Designing a minibinder against the eIF-4F 25 kDa subunit

The surface this binder covers on the eIF-4F 25 kDa subunit has two parts: a helical stretch rich in aromatic and aliphatic side chains, and a neighboring patch of strands and loops where charged and nonpolar groups mix. The binder has 89 residues and four helices. Every structure and binding outcome here is a prediction from modeled complexes, and none has been measured.

Target sequence: MYIDCFDYGCRGYRIFSSVEQFWAYYCHLTRPSDLTTHSDIHIFRDGIKPMWEDPANKNGGKWIVRFRKGLASRCWENLLLAMVGEQFMVGEEICGAVISVRFQEDIISVWNRTAQDSYTTTRIRDTLRRVLGVPHNTVMEYKTHNESLKIFIQLFHYSFCVIV

Starting binder sequence: DNLKKAVKIFRKLLSILSKFSHSSKRLKYLIKKFISKVDEIEDSGSVSKKIEEEMEKIFNEIVKELKKSGPFQDDDFQDELEKLYKEVQ

A model of the two together, with the target as the first chain:
Amino acid sequence: MYIDCFDYGCRGYRIFSSVEQFWAYYCHLTRPSDLTTHSDIHIFRDGIKPMWEDPANKNGGKWIVRFRKGLASRCWENLLLAMVGEQFMVGEEICGAVISVRFQEDIISVWNRTAQDSYTTTRIRDTLRRVLGVPHNTVMEYKTHNESLKIFIQLFHYSFCVIV
Amino acid sequence: DNLKKAVKIFRKLLSILSKFSHSSKRLKYLIKKFISKVDEIEDSGSVSKKIEEEMEKIFNEIVKELKKSGPFQDDDFQDELEKLYKEVQ
Repeated sequence: MYIDCFDYGCRGYRIFSSVEQFWAYYCHLTRPSDLTTHSDIHIFRDGIKPMWEDPANKNGGKWIVRFRKGLASRCWENLLLAMVGEQFMVGEEICGAVISVRFQEDIISVWNRTAQDSYTTTRIRDTLRRVLGVPHNTVMEYKTHNESLKIFIQLFHYSFCVIV
Repeated sequence: DNLKKAVKIFRKLLSILSKFSHSSKRLKYLIKKFISKVDEIEDSGSVSKKIEEEMEKIFNEIVKELKKSGPFQDDDFQDELEKLYKEVQ
């Protein structure tokens, strides 16, 4: 597992292979609640880039949960502990997680290898809801990583079709 | 007017791309090239076969660059695209 933090254009990068190493490093990180807007923190399995083109991610997707400002930092810490503690029980399907600090909200995402495996994605969703400690009615959205590319291509082609 | 509708959608799409192009000088360049083509068709009121082919070439280069850079992984980029997609549906 490694963590990669983008704050003020600065990048913090650390690999860890144990709960003890993780905790030793994490206690020195800036919490999401203290980061500036447009900051991201990534925690990923070692050898997986936080990009959809990585072989582990290209057929995958992510669960997305949005939080009002001030609510995500504790949820993020609970998620990190659950990931390091292997609480999702889905084998190698968890690729990593991202928290994105934005102006009006914070976003937590959990990435998995196989978007089409509904059993696995459902297990991830249910575990994520429990781990984050969010109300049962909290909206959780699943998106495949290539969905943005598909939408972009569709918008472009639609514009050309309208010209005719 | 179908041309005005298309120009409007192109400009919205390019605006989204510009917001998320900070990490790539090549993407910024490609966006500027595409804007120039959109300006050309807006000013002339028509789209020649040559311009259409040039815009498709630039679009394919933009897609290639987006696959290399981070915007497709950005939740805000995805949200902006989805918002625009819903608007035109």

Each mutant is made from, and compared with, the current lead, meaning the best design so far. All changes are in the binder, and target residues are identified as such.

In the starting design, loop residue Phe72 rests against target Ser148, Leu149 and Phe152, while Asp79 in helix 4 forms salt bridges with target Arg66 and Lys143. Does Phe72→Trp + Asp79→Ile bring about stronger binding? No; predicted binding is about the same, and the starting design stays. Trp72 only grazes target His42, and Ile79 only grazes target Arg66. The contacts do not explain why giving up both packing and salt bridges costs so little.

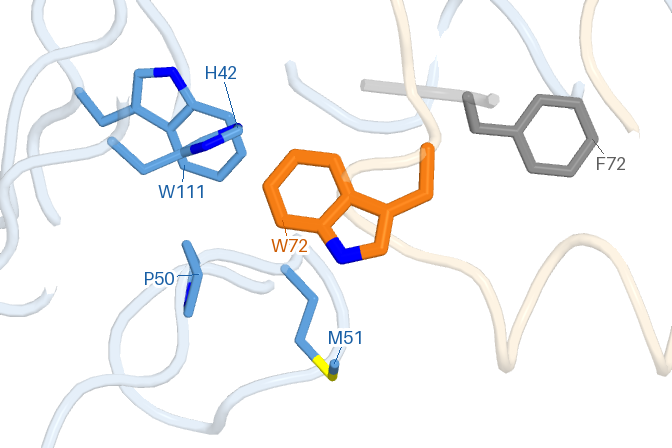
Phe72→Trp near target His42, Pro50, Met51 and Trp111, with the old binder laid onto the new pose; in close-ups the old side chain is gray, the new one orange and target residues blue. Each close-up shows one of several predicted models, with close polar atoms joined by dashes; the text goes by what most predictions agree on, which may be fewer bonds.

Leu13 in helix 1 touches target Phe152 and Leu155. Loop residue Gln73 lies against target Met51 and Trp111 and has a backbone hydrogen bond to target Lys62. How does Leu13→Ile + Gln73→Met affect the binder? It is predicted to outperform the starting design by a wide margin, and becomes the current lead. Both positions keep their contacts, while Ile13 adds target Phe156 and Met73 adds target Trp52 and His145. Flexible, nonpolar methionine probably suits this aromatic pocket better than an amide does, though either change could contribute.

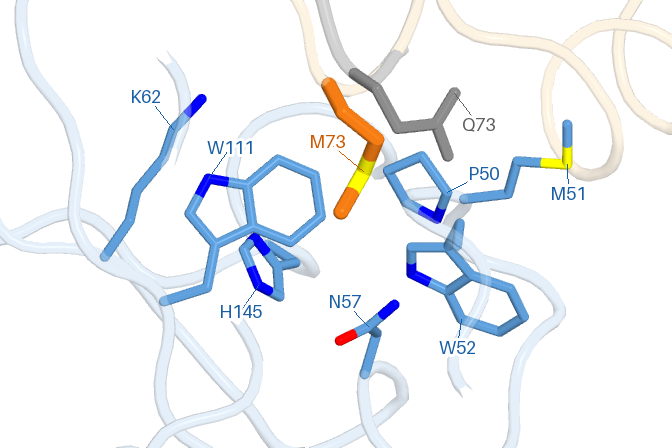
Gln73→Met among target Met51, Trp52, Lys62, Trp111 and His145.

In helix 4, Gln78 hydrogen-bonds to target Lys62 and Ser148, and Tyr85 lies across target Ile151, Gln154 and Leu155. Does Gln78→His + Tyr85→Gln reduce affinity? Yes, predicted affinity falls, and the pair is dropped. His78 keeps the bond to target Ser148 but trades target Lys62 for Lys143. Gln85 hydrogen-bonds to target Gln154 but no longer reaches target Leu155. Either the switch of partners or the missing ring could be responsible.

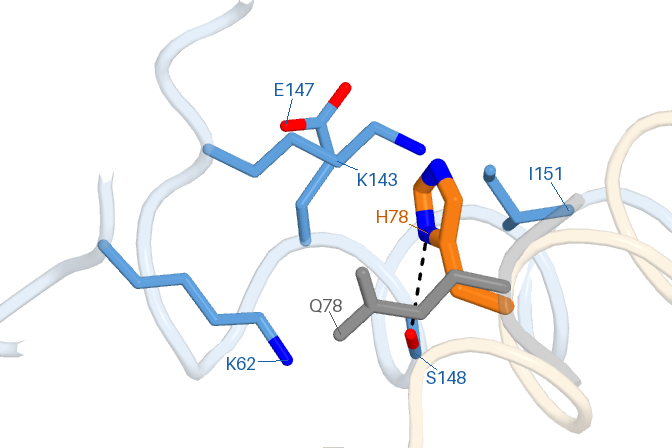
Gln78→His beside target Lys62, Lys143, Glu147 and Ser148.

Met73 sits among target Met51, Trp52, Trp111 and His145. Asp75 in helix 4 forms a salt bridge with target Lys62, hydrogen-bonds to target Ser109 and touches target Ile107. Is Met73→Gln + Asp75→Phe predicted to improve on the current lead? No, it is a step backward. Gln73 retains only target Trp111 and the backbone bond, while Phe75 spreads over target Lys62, Ile64, Ser100, Ile107 and Ser109. The ring's packing apparently cannot make up for the emptier pocket and lost polar bonds together.

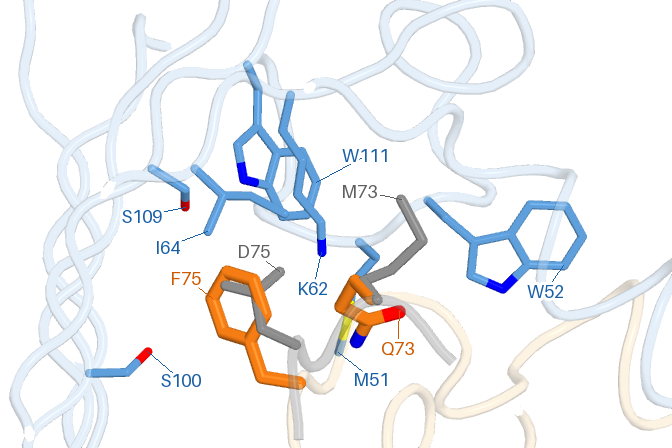
Met73→Gln + Asp75→Phe with target Met51, Trp52, Lys62, Ile64, Ser109 and Trp111.

Gln78 offers a neutral amide to target Lys62 and Ser148. Is Gln78→Asp likely to harm binding? Yes, it is predicted to be harmful, so glutamine stays. Asp78 forms a salt bridge with target Lys62 and still bonds to target Ser148, but binder Lys67 and Lys68 lose their hold on target Glu53. The shorter side chain may shift the binder as it reaches for its partners, so a new salt bridge need not be a net gain.

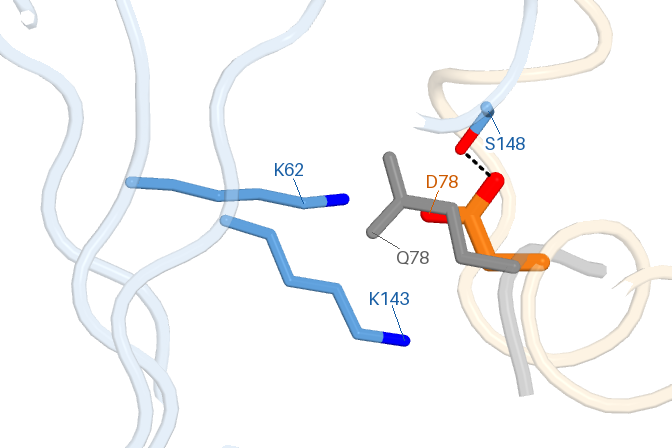
Gln78→Asp beside target Lys62, Lys143 and Ser148.

In helix 3, Glu52 brushes target Phe160 and Val164. Lys67 leans on target Trp52 and Leu149, and its backbone bonds to that of target Glu53. Does Glu52→Asp + Lys67→Ile strengthen binding? No, predicted binding weakens, and neither change is kept. Asp52 remains marginal, while Ile67 touches target Trp52 and Glu53 but lacks the backbone bond and the contact with target Leu149. A branched side chain may fit less well than lysine's long stem, although this pair cannot isolate the cause.

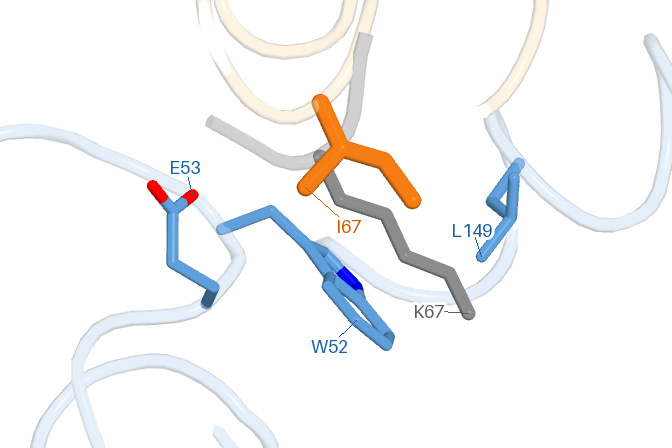
Lys67→Ile next to target Trp52, Glu53 and Leu149.

Lys5 in helix 1 hydrogen-bonds to target Tyr158, and Phe59 in helix 3 meets target Phe152, Ile153 and Phe156. How does Lys5→Arg + Phe59→Met compare with the current lead? It is predicted to roughly match it, so the lead is unchanged. Arg5 keeps the bond and adds packing against target Tyr158, while Met59 holds the target phenylalanines but loses Ile153. Both changes may be tolerated, or a gain may offset a loss.

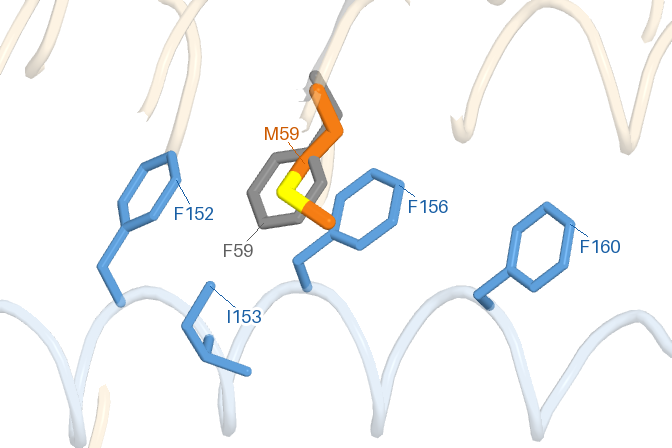
Phe59→Met facing target Phe152, Ile153, Phe156 and Phe160.

Glu56 in helix 3 makes only glancing contact with target Phe160. Does Glu56→Lys lower affinity? No, predicted affinity stays about as it is, and the change is not adopted. Lys56 settles against that ring, while binder Leu81 loses contact with target Leu155. This position seems to accept either charge.

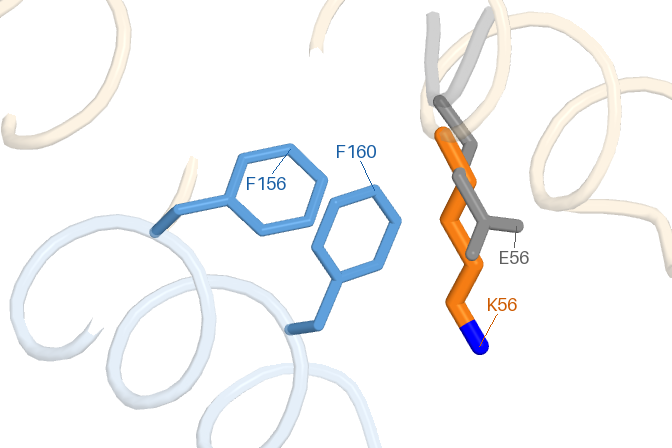
Glu56→Lys near target Phe156 and Phe160.

Leu17 in helix 1 presses on target Phe152, and Gln78 links target Lys62 and Ser148. Is Leu17→Met + Gln78→Glu predicted to be an improvement? No, it is a large step backward and is discarded. The mutant cannot be placed reliably on the target, so there are no new contacts to interpret and neither change can be singled out.

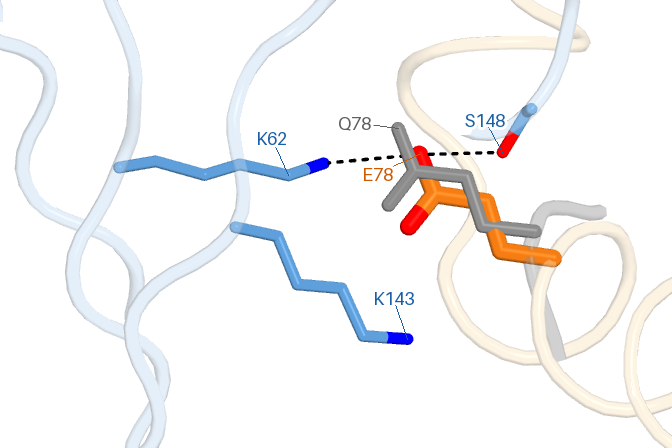
Gln78→Glu with target Lys62, Lys143 and Ser148.

Asp76 in helix 4 lies against target Arg102 and forms a salt bridge with it. Is Asp76→Phe likely to hurt binding? No, the predicted benefit is large, and this mutant becomes the current lead. Phe76 stays against target Arg102 and also covers target Ser100, Glu105 and Ile107. Long charged side chains have nonpolar stems, and arginine can interact favorably with aromatic rings. Covering this patch is probably worth more than the salt bridge was.

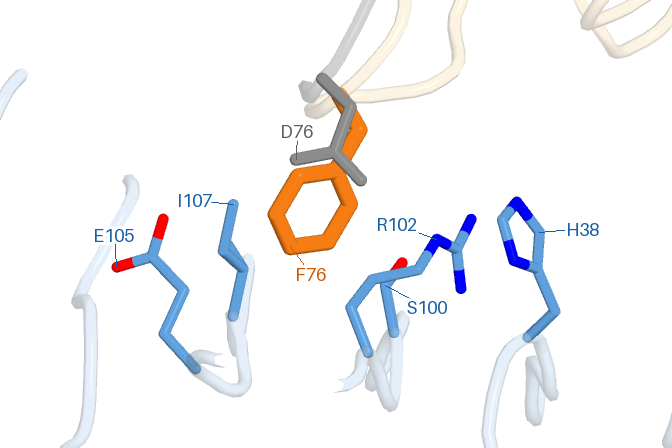
Asp76→Phe among target His38, Ser100, Arg102, Glu105 and Ile107.

The binder's Glu53, in helix 3, has no lasting contact with the target, while Phe72 now touches target Trp52, Ser148 and Leu149. Does Glu53→Gln + Phe72→Leu give stronger binding? Yes, stronger binding is predicted, and both changes enter the current lead. Gln53 still makes no stable contact, and Leu72 has the same partners as the ring it replaces. Leucine may fit more comfortably, or removing a negative charge may help, but the contacts do not settle it.

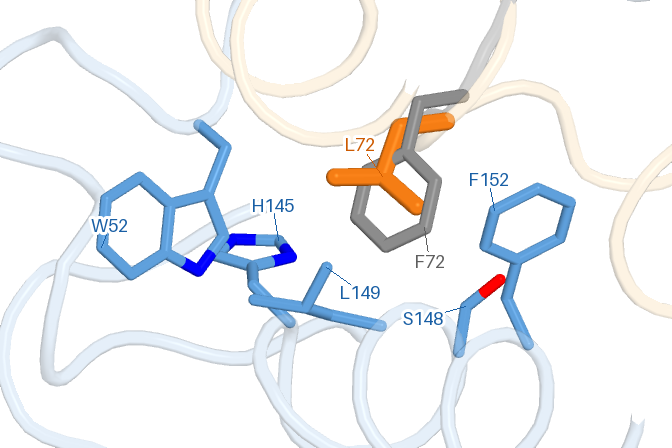
Phe72→Leu near target Trp52, His145, Ser148, Leu149 and Phe152.

Leu72 nestles against target Trp52, Ser148 and Leu149, and Gln78 bonds to target Lys62 while touching target Ser148. How does Leu72→Val + Gln78→Arg fare? It is predicted to underperform the current lead and is set aside. Val72 keeps the same neighbors and adds a backbone hydrogen bond to target Ser148. Arg78 loses glutamine's hydrogen bond and brings positive charge close to target Lys62, Arg66 and Lys143. Repulsion is a plausible cause, though the smaller valine may also matter.

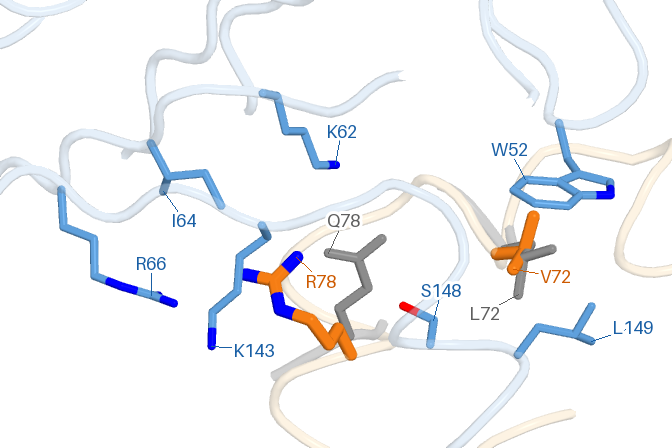
Leu72→Val + Gln78→Arg with target Trp52, Lys62, Arg66, Lys143, Ser148 and Leu149.

Val88, near the end of helix 4, touches target Tyr158. Does Val88→Ile reduce affinity? No, predicted affinity is essentially unchanged, and valine stays. Ile88 also reaches target Leu155, but extra contact at this edge seems to add little.

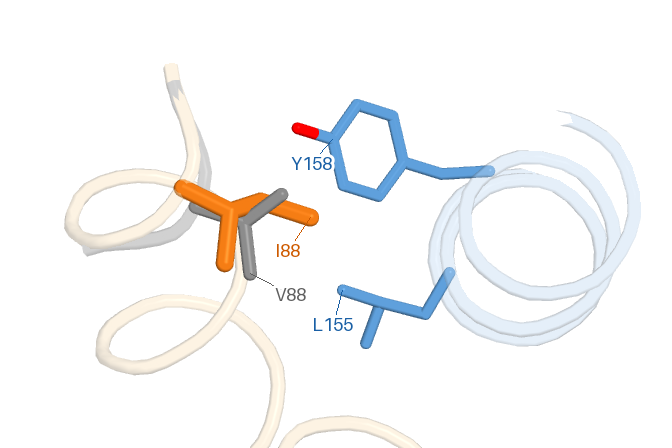
Val88→Ile beside target Leu155 and Tyr158.

In the current lead, Gln78 still bonds to target Lys62 and rests on target Ser148. Is Gln78→His alone predicted to be an improvement? No, it is a step backward, and glutamine is retained. His78 bonds to target Lys143 and Ser148 instead of Lys62, and binder Asp75 and Tyr85 lose their hydrogen bonds to target Ser109 and Gln154, respectively. Taken with the other replacements here, this suggests that the site prefers glutamine's combination of reach, flexibility and neutrality.

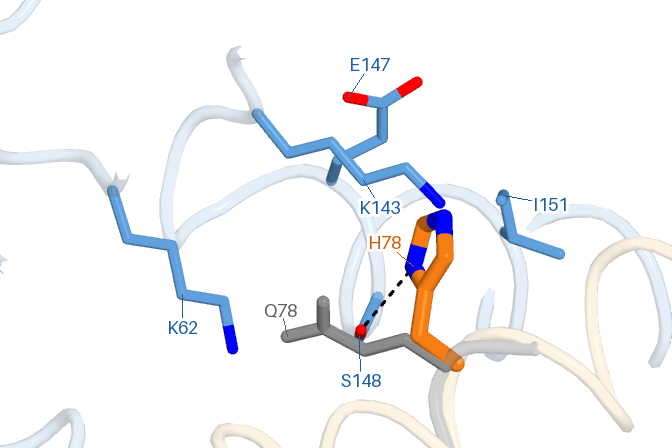
Gln78→His among target Lys62, Lys143, Glu147, Ser148 and Ile151.

Phe34 in helix 2 meets target Phe156, while Glu52 skims target Phe160. Is Phe34→Arg + Glu52→Asp likely to be harmful? Yes, predicted binding is far worse, and the pair is rejected. Arg34 still touches target Phe156 and Asp52 remains peripheral, but helix 1 rearranges its contacts, with Phe10 losing target Phe160 and Leu17 losing target Phe152. A charge in this nonpolar cluster probably disturbs the packing, although Glu52→Asp, also present in an earlier weaker mutant, cannot be cleared.

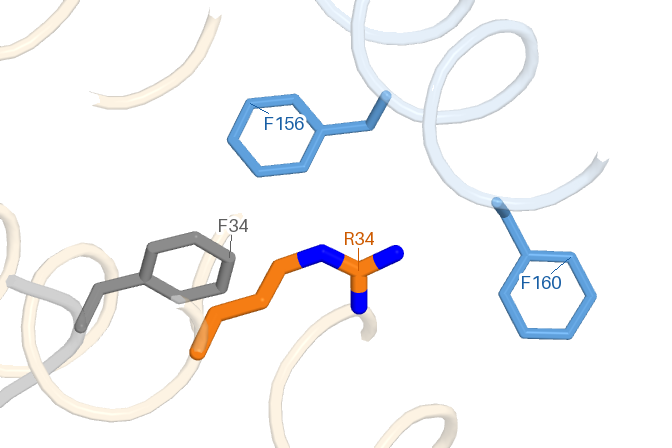
Phe34→Arg near target Phe156 and Phe160.

In helix 1, Lys5 now lies against target Val162, and Phe10 against target Phe156, Ser159 and Phe160. Does Lys5→Arg + Phe10→Tyr bring stronger binding? No; predicted binding about matches the current lead, which stays. Arg5 hydrogen-bonds to target Tyr158 and Tyr10 to the backbone of target Phe160, but neither Tyr10 nor binder Met55 packs against that phenylalanine. The new bonds may simply balance the lost packing.

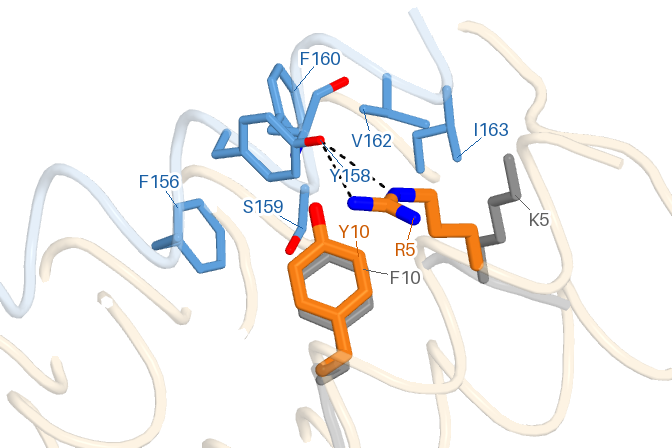
Lys5→Arg + Phe10→Tyr along target Phe156, Tyr158, Ser159, Phe160 and Val162.

The best design overall carries Leu13→Ile + Glu53→Gln + Phe72→Leu + Gln73→Met + Asp76→Phe. It is predicted to bind far better than the starting design, and its interface is modeled with confidence.

Final binder sequence: DNLKKAVKIFRKILSILSKFSHSSKRLKYLIKKFISKVDEIEDSGSVSKKIEQEMEKIFNEIVKELKKSGPLMDDFFQDELEKLYKEVQ

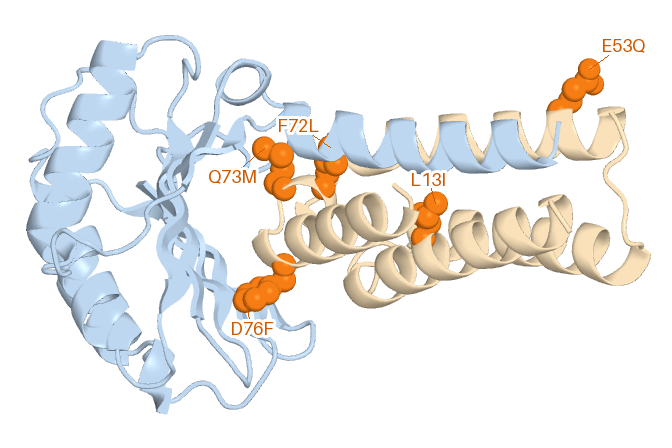
The whole final complex, with the target pale blue, the binder pale orange and side chains that differ from the start as orange spheres.

Against the target's helical stretch, especially Phe152, Leu155, Phe156 and Phe160, the predictions favor a broad nonpolar face. The binder supplies it with Phe10, Ile13, Leu17, Phe34, Met55, Phe59 and Tyr85, supported by aliphatic residues in helices 3 and 4. On the neighboring strands and loops, they favor an aromatic ring at binder position 76, the clearest single gain. They also favor designs with methionine at 73 and leucine at 72, though each arrived with a second change.

Among polar residues, the predictions favor keeping a neutral glutamine at binder position 78 and, less certainly, Asp75 and Lys67. They argue against histidine or aspartate at 78 and, from paired changes only, against glutamate or arginine there or arginine at 34. Small additions at the edges, such as at binder positions 56 and 88, bring no clear predicted benefit.